The target is a DUF2283 domain-containing protein from the archaeal group Candidatus Bathyarchaeota, and the sequence used here may be just one domain of it. The binder is a nanobody.

Target sequence: MVTTSLLNLKLERLLPEVQKLAGVKLPKDVTEISLEPDLNLLHIRFRKPVKAELGEPLHPKIHLFRERETGEIVAVDILDPEEMLSAAH

Starting nanobody: EVQLVESGGGLVQPGGSLRLSCAASGSISSADFVAWYRQAPGKGRELVAGIFGEAPAYYADSVKGRFTISRDNAKNTLYLQMNSLRPEDTAVYYCAFLRYDDDGYGRKAYWGQGTLVTVSS

A model of the two together, with the target as the first chain:
């Protein structure tokens, strides 16, 4: 499976689907994107936490991160992002 | 450092069952993601089933209803119960654990060596 290239991902389609499935509104500004290719796990950073972030598993394929003190969404991890896009219409 | 050792693979007839085990050394009760992947000959590695934290388990469509992932934190062991096996389930099965860095920037993945499952009549 060729899933290691970030250039093949359409974030403008992916993020709305993630919002729909997870039931949250994501920040608009993306500051970092990385892929863990062996896991096919996409990491999207919206902002750096001031102290620490806490993980929240909202959906079987979506793991959200919030700033511990404020609860602001700072990042999200997505499994098999290409499969999620293929299921979206 | 975490070491993972899979077991339970083997040769089985179509329709049969196997239970895979993944024993971990060290403390893995705080793993953020635990999963089974498989790789069939000539194909890429694919996610079969996984668990983020305490969320409901994820299953690939091809195994949903037939496979069950479970985790025993007291024994540091991840399981995959495979029922109604088909020839297309033939693959090397790998367990994986993912831990997030305390400061939230790093991801550390650990993999086992794999256990072969062959489904053939």
């Amino acid at each position: 499976m060729v899933t290691t290239s970030l250039l093949n991902l359409k974030l403008e389609r992916l993020l709305p689907e993630v919002q729909k499935l997870a039931g949250v509104k994501l920040p608009k500004d993306v500051t970092e994107i990385s892929l863990e290719p062996d896991l096919n796990l996409l990491h999207i950073r919206f902002r750096k936490p001031v102290k620490a972030e806490l993980g929240e598993p909202l959906h079987p394929k979506i793991h959200l991160f919030r700033e511990r003190e404020t609860g602001e969404i700072v990042a999200v991890d997505i499994l098999d992002p290409e499969e999620m896009l293929s299921a979206a219409h | 450092e975490v070491q993972l050792v899979e077991s339970g693979g083997g040769l089985v007839q179509p329709g049969g069952s196997l239970r895979l085990s993944c024993a971990a050394s060290g403390s893995i009760s705080s793993a953020d993601f635990v999963a089974w992947y498989r790789q069939a000959p000539g194909k890429g590695r694919e996610l079969v089933a996984g668990i983020f934290g305490e969320a409901p388990a994820y299953y690939a469509d091809s195994v949903k209803g037939r496979f069950t992932i479970s985790r025993d934190n007291a024994k540091n062991t991840l399981y995959l119960q495979m029922n109604s096996l088909r020839p297309e389930d033939t693959a090397v099965y790998y367990c994986a654990f993912l831990r997030y860095d305390d400061d939230g920037y790093g991801r550390k993945a650990y993999w086992g060596q794999g256990t072969l499952v062959t489904v053939s009549s």

The site spans several strands and their adjoining loops. It mixes hydrophobic side chains (Leu39, Leu41, Phe65, Leu79) with histidines (His43, His63), acids (Glu32, Glu36, Glu53, Asp77) and bases (Arg45, Lys61). Residues are numbered sequentially along each chain, without an antibody numbering scheme.

Each round changes the template, meaning the best design so far, and is judged against it. All structures and binding effects here are computed and would need confirming by experiment.

## Round 1: P56V

P56V, in CDR2, is predicted to be deleterious. The binder's Pro56 only grazes the target's Pro60, and the valine variant cannot be placed confidently on the target. With so little contact at stake, the proline may matter mainly for holding the loop's shape.

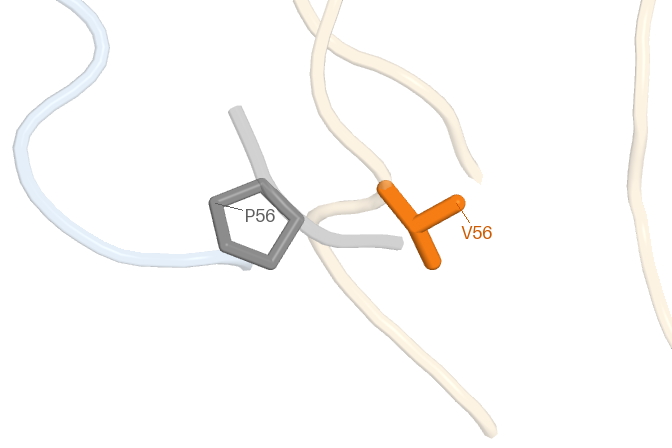
P56V laid onto the template's pose, with the old side chain in gray and the new in orange; target residues, blue in these close-ups, are too distant to appear. These views use one predicted model apiece and draw its polar contacts as dashes; a bond that most other predictions lack is treated as absent in the text.

## Round 2: D102G

In CDR3, D102G gives a predicted gain and joins the template. Neither residue keeps a steady hold on the target, so contacts don't explain the result. Shedding a negative charge near an acid-rich site could help, as could a more flexible backbone.

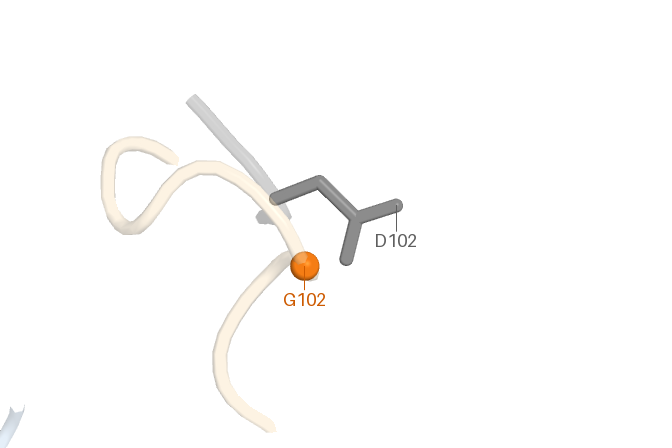
D102G, with no target residue near enough to draw.

## Round 3: A57P + G104S

Pairing A57P in CDR2 with G104S in CDR3 is expected to reduce affinity. In the template, Ala57 has no lasting contact, and Gly104 brushes the target's Arg45 and Glu53. The variant has no reliable pose. Both substitutions restrict the backbone, but this round cannot separate their effects.

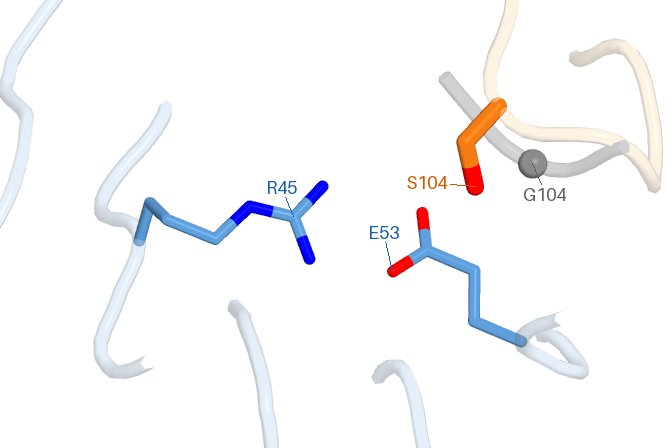
G104S laid onto the template's pose, beside the target's Arg45 and Glu53.

## Round 4: G104S

On its own, G104S is a predicted loss. The serine gives up the glycine's faint contacts and makes no steady ones. Elsewhere, the binder's Leu98 picks up the target's Leu41 and Tyr105 picks up Arg45, while framework Leu47 loses Leu79. That rearrangement appears to be a poor trade on this template.

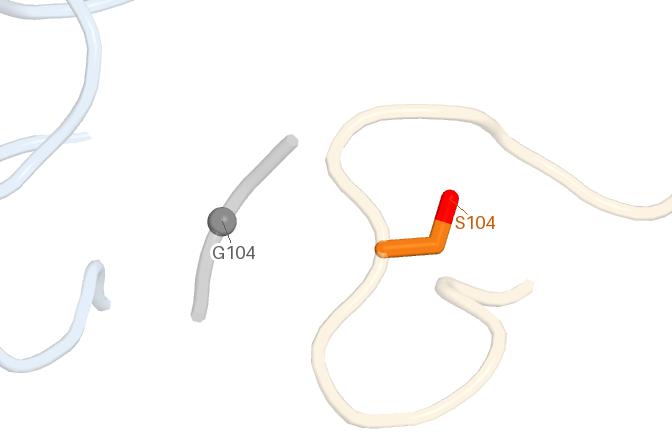
G104S, with the old binder laid onto the new pose and no target residue in range.

## Round 5: Y100W

The Y100W variant, altered in CDR3, is expected to be a weaker binder. Tyr100 rests against the target's His63 and Phe65 and hydrogen-bonds to Asp77. Tryptophan lacks that hydroxyl and may be too bulky for the space, and no dependable pose emerges.

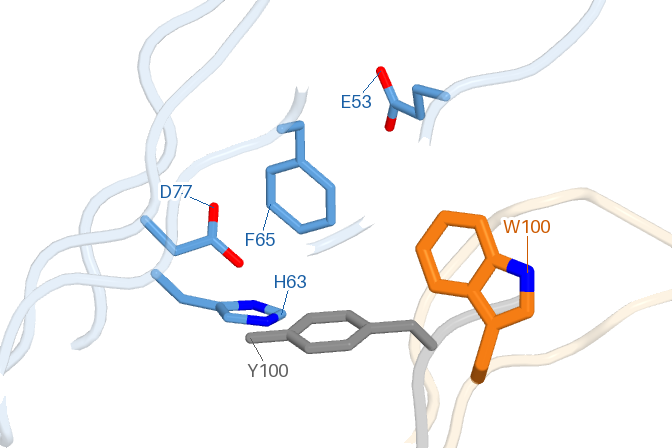
Y100W laid onto the template's pose, among the target's Glu53, His63, Phe65 and Asp77.

## Round 6: A55G + G104S

Combining A55G in CDR2 with G104S brings a large predicted gain, and both are carried forward. Gly55 keeps only a trace of the alanine's packing on the target's Pro57, and Ser104 again has no steady partner. However, the binder's Phe52 now reaches Leu41 and Ile62, and its Pro56 settles against His59.

Since G104S alone was unfavorable, the benefit points to A55G, by itself or in concert with the serine. Losing a methyl group may let CDR2 seat more closely.

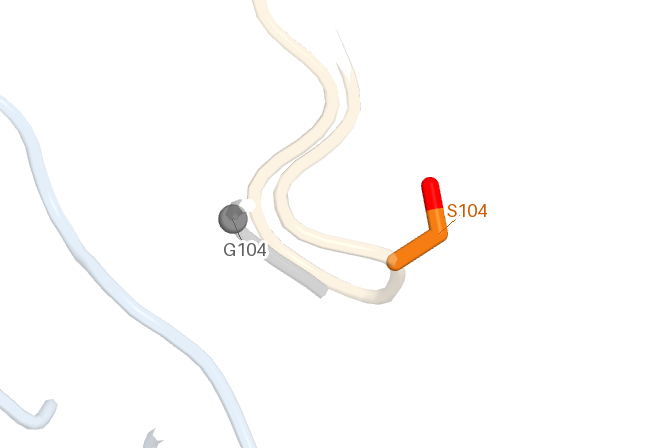
G104S, with the old binder laid onto the new pose and no target residue close enough to show.

## Round 7: A57P

A57P is predicted to be neutral, so the template stays. Alanine and proline both sit at the very edge of the target's Pro60. The binder's neighboring Tyr58 adds packing on Leu79, with no evident benefit.

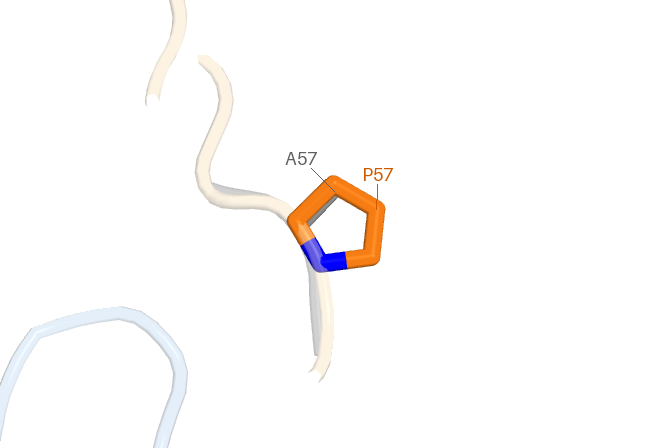
A57P, with no target residue within drawing distance.

## Round 8: F33S

In CDR1, F33S is expected to reduce affinity sharply. Phe33 lies against the target's Leu79, and with serine there the complex can no longer be modelled with confidence. A small polar side chain probably cannot cover the leucine as the aromatic ring does.

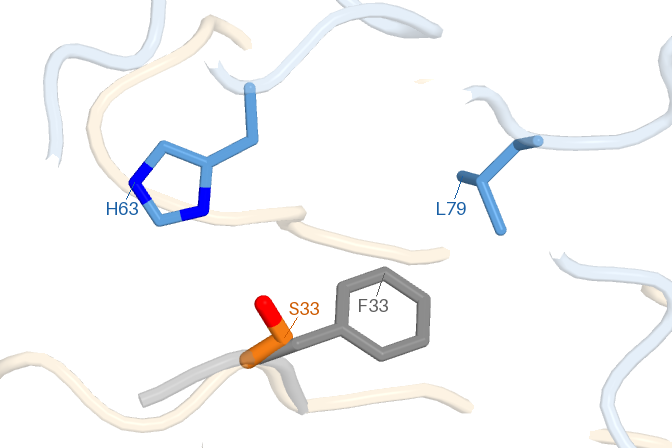
F33S laid onto the template's pose, near the target's His63 and Leu79.

## Round 9: Y100L + G106N

Two CDR3 substitutions, Y100L + G106N, are predicted to be beneficial and enter the template. Leu100 retains only a light touch on the target's Phe65, giving up the tyrosine's contacts with His63 and Asp77. Position 106 has no steady contact before or after.

The binder's Asp32 now hydrogen-bonds to His63 and packs on Phe65, despite lying near the like-charged Asp77. Its Arg107 leaves Phe65 and an unfavorable approach to Arg45, while Tyr105 loses Lys48. A smaller residue at 100 may make room for Asp32, which would fit the trouble with tryptophan, but neither substitution is tested alone.

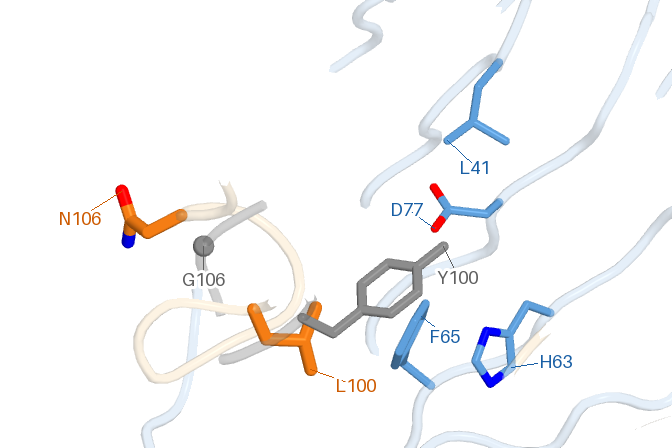
Y100L + G106N, with the target's Leu41, His63, Phe65 and Asp77.

## Round 10: A57P

On the updated template, A57P leaves predicted affinity essentially unchanged and is not kept. Either residue just skims the target's Pro60, suggesting that this position tolerates proline but gains nothing from it.

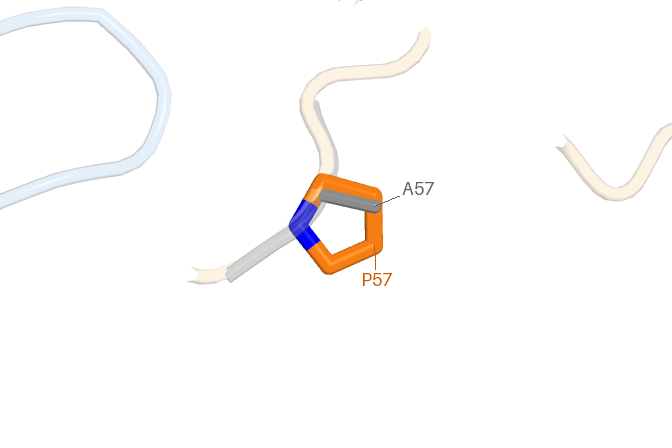
A57P on the updated template, with no target residue in range.

## Round 11: G53Q + D103E

G53Q in CDR2 plus D103E in CDR3 produces a large predicted loss. Gln53 packs on and hydrogen-bonds to the target's His63, which the glycine hardly reached, but the binder's Asp32 loses both His63 and Phe65. Glu103 also gives up the aspartate's packing on Pro49 and Glu53, although Tyr105 regains Lys48. The glutamine may simply displace an existing partner of His63, though either substitution could be responsible.

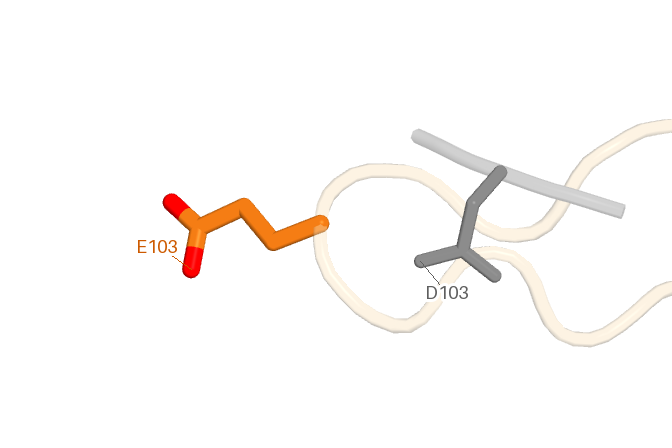
D103E, with the old binder laid onto the new pose and no target residue near enough to draw.

## Round 12: L98E + G102P

With L98E + G102P in CDR3, the nanobody is expected to be a weaker binder. Glu98 still packs on the target's Leu39 and adds a hydrogen bond to His43, but brings a negative charge close to Asp77. Pro102 loses the glycine's slight contact with Val50 and Lys51. The binder's Asp32 also parts from His63, and Asp103 from Pro49. Charge repulsion and a stiffer loop are both plausible causes.

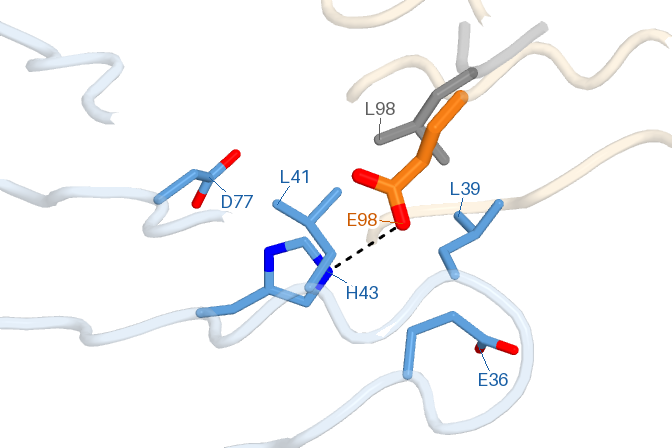
L98E among the target's Glu36, Leu39, Leu41, His43 and Asp77.

## Round 13: G102W + R107S

Another CDR3 pair, G102W + R107S, is predicted to be strongly deleterious. Trp102 finds new packing on the target's Arg45, Glu53 and Phe65. Ser107, however, offers just a hydrogen bond to Glu36, where arginine formed salt bridges with Glu36 and Asp77 and lay against His43. The binder's Asp32 loses its contacts too. The added packing seems unable to make up for these losses.

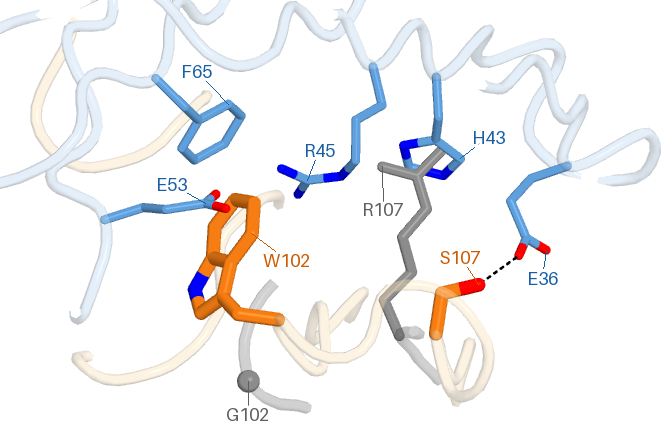
G102W + R107S, with the old binder laid onto the new pose, near the target's Glu36, His43, Arg45, Glu53 and Phe65.

## Round 14: G55Q + Y105F

A large predicted loss follows from G55Q in CDR2 with Y105F in CDR3. Gln55 hydrogen-bonds to the backbone of the target's Pro57 and packs along Pro57, Leu58 and His59. Phe105 keeps Arg45 and Pro49 but, lacking the hydroxyl, loses Glu32. Once more the binder's Asp32 leaves His63 and Phe65. The missing hydroxyl may be costly, and a side chain at 55 may undo the closer seating proposed in round 6.

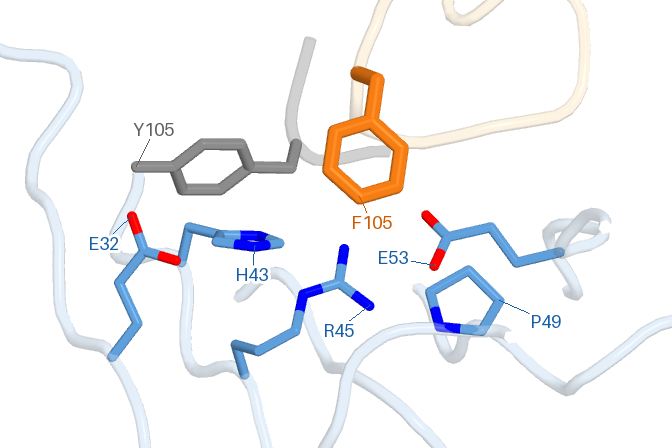
Y105F beside the target's Glu32, His43, Arg45, Pro49 and Glu53.

## Round 15: R107H + A109F

R107H + A109F, both in CDR3, is expected to reduce affinity greatly. No trustworthy pose is found. Histidine is shorter than arginine and mostly uncharged, making it a poor stand-in between the target's Glu36 and Asp77. Phenylalanine may also crowd Leu39, which Ala109 only just reaches.

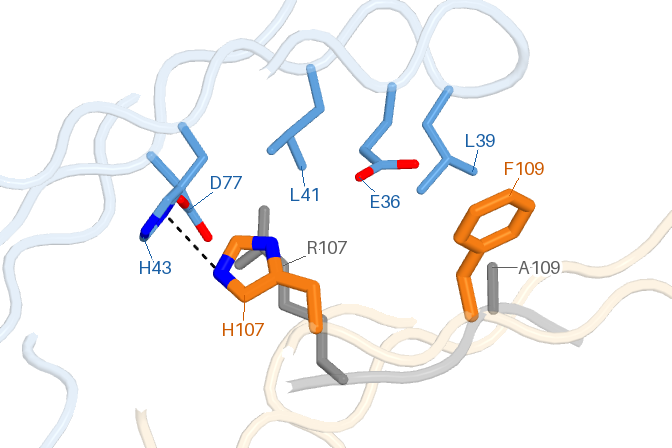
R107H + A109F, with the target's Glu36, Leu39, Leu41, His43 and Asp77.

## Round 16: A31I

In CDR1, A31I is expected to enhance affinity and is carried forward. Neither side chain touches the target consistently, so the contacts offer no explanation. The isoleucine could act indirectly, by shaping the loop that carries the binder's Asp32 and Phe33.

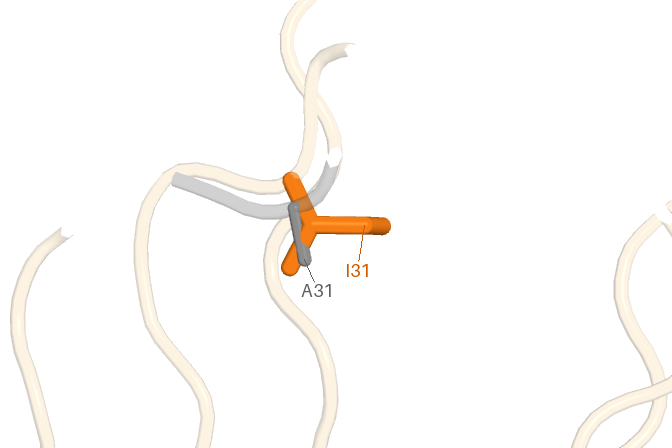
A31I, with no target residue close enough to show.

## Round 17: Y58N

Y58N, in CDR2, is expected to make a much weaker binder. Asparagine meets the same target residues as tyrosine (Pro60, Lys61 and Leu79), while the binder's Tyr105 loses Pro49. A small amide probably covers this largely nonpolar surface less well than a broad ring, even with identical partners.

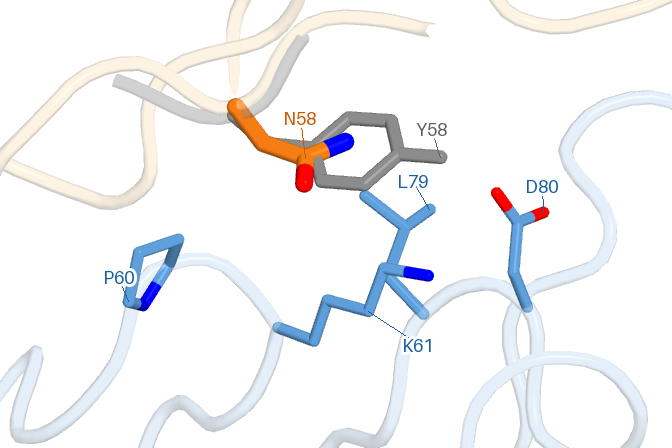
Y58N against the target's Pro60, Lys61, Leu79 and Asp80.

## The final design

The best design is the template from round 16, carrying A31I + A55G + Y100L + D102G + G104S + G106N. It is predicted to bind far better than the starting nanobody, with a confidently modelled interface. In this model, Ser104 does engage the target, hydrogen-bonding to Arg45 and Glu53 and packing on Phe65.

Final nanobody: EVQLVESGGGLVQPGGSLRLSCAASGSISSIDFVAWYRQAPGKGRELVAGIFGEGPAYYADSVKGRFTISRDNAKNTLYLQMNSLRPEDTAVYYCAFLRLDGDSYNRKAYWGQGTLVTVSS

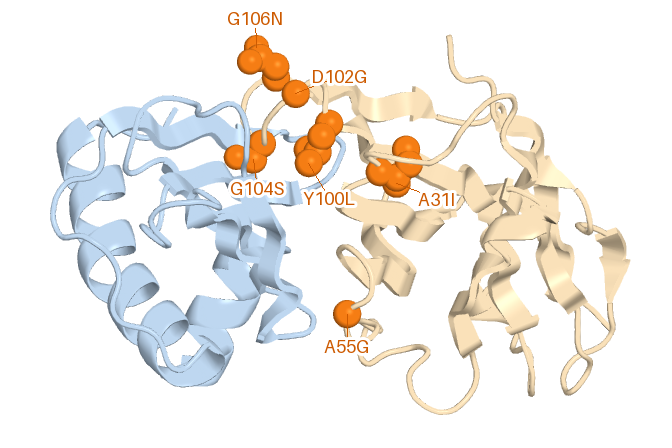
The final complex, with the target in pale blue, the binder in pale orange and side chains that differ from the start as orange spheres.

## What this target wants

The predictions favor aromatic cover around the target's Leu79, supplied by the binder's Phe33, Phe52 and Tyr58. Small polar replacements at 33 or 58 bring large predicted losses. The target's Leu39 is covered by Leu98 and framework Tyr37 and Trp111, of which only Leu98 was varied.

On the polar side, the models favor a long positive side chain at binder position 107 to bridge Glu36 and Asp77, tyrosine at 105 to reach Glu32, and room for the binder's Asp32 to meet His63. They also favor glycine at 53, 55 and 102, proline at 56, isoleucine at 31, and leucine at 100 alongside asparagine at 106. Serine at 104 is favored only in company with Gly55. Many of these preferences come from paired substitutions and remain tentative.

The predictions argue against tryptophan at 100, an acid at 98 near the target's Asp77, and larger side chains that win new contacts while established ones are lost.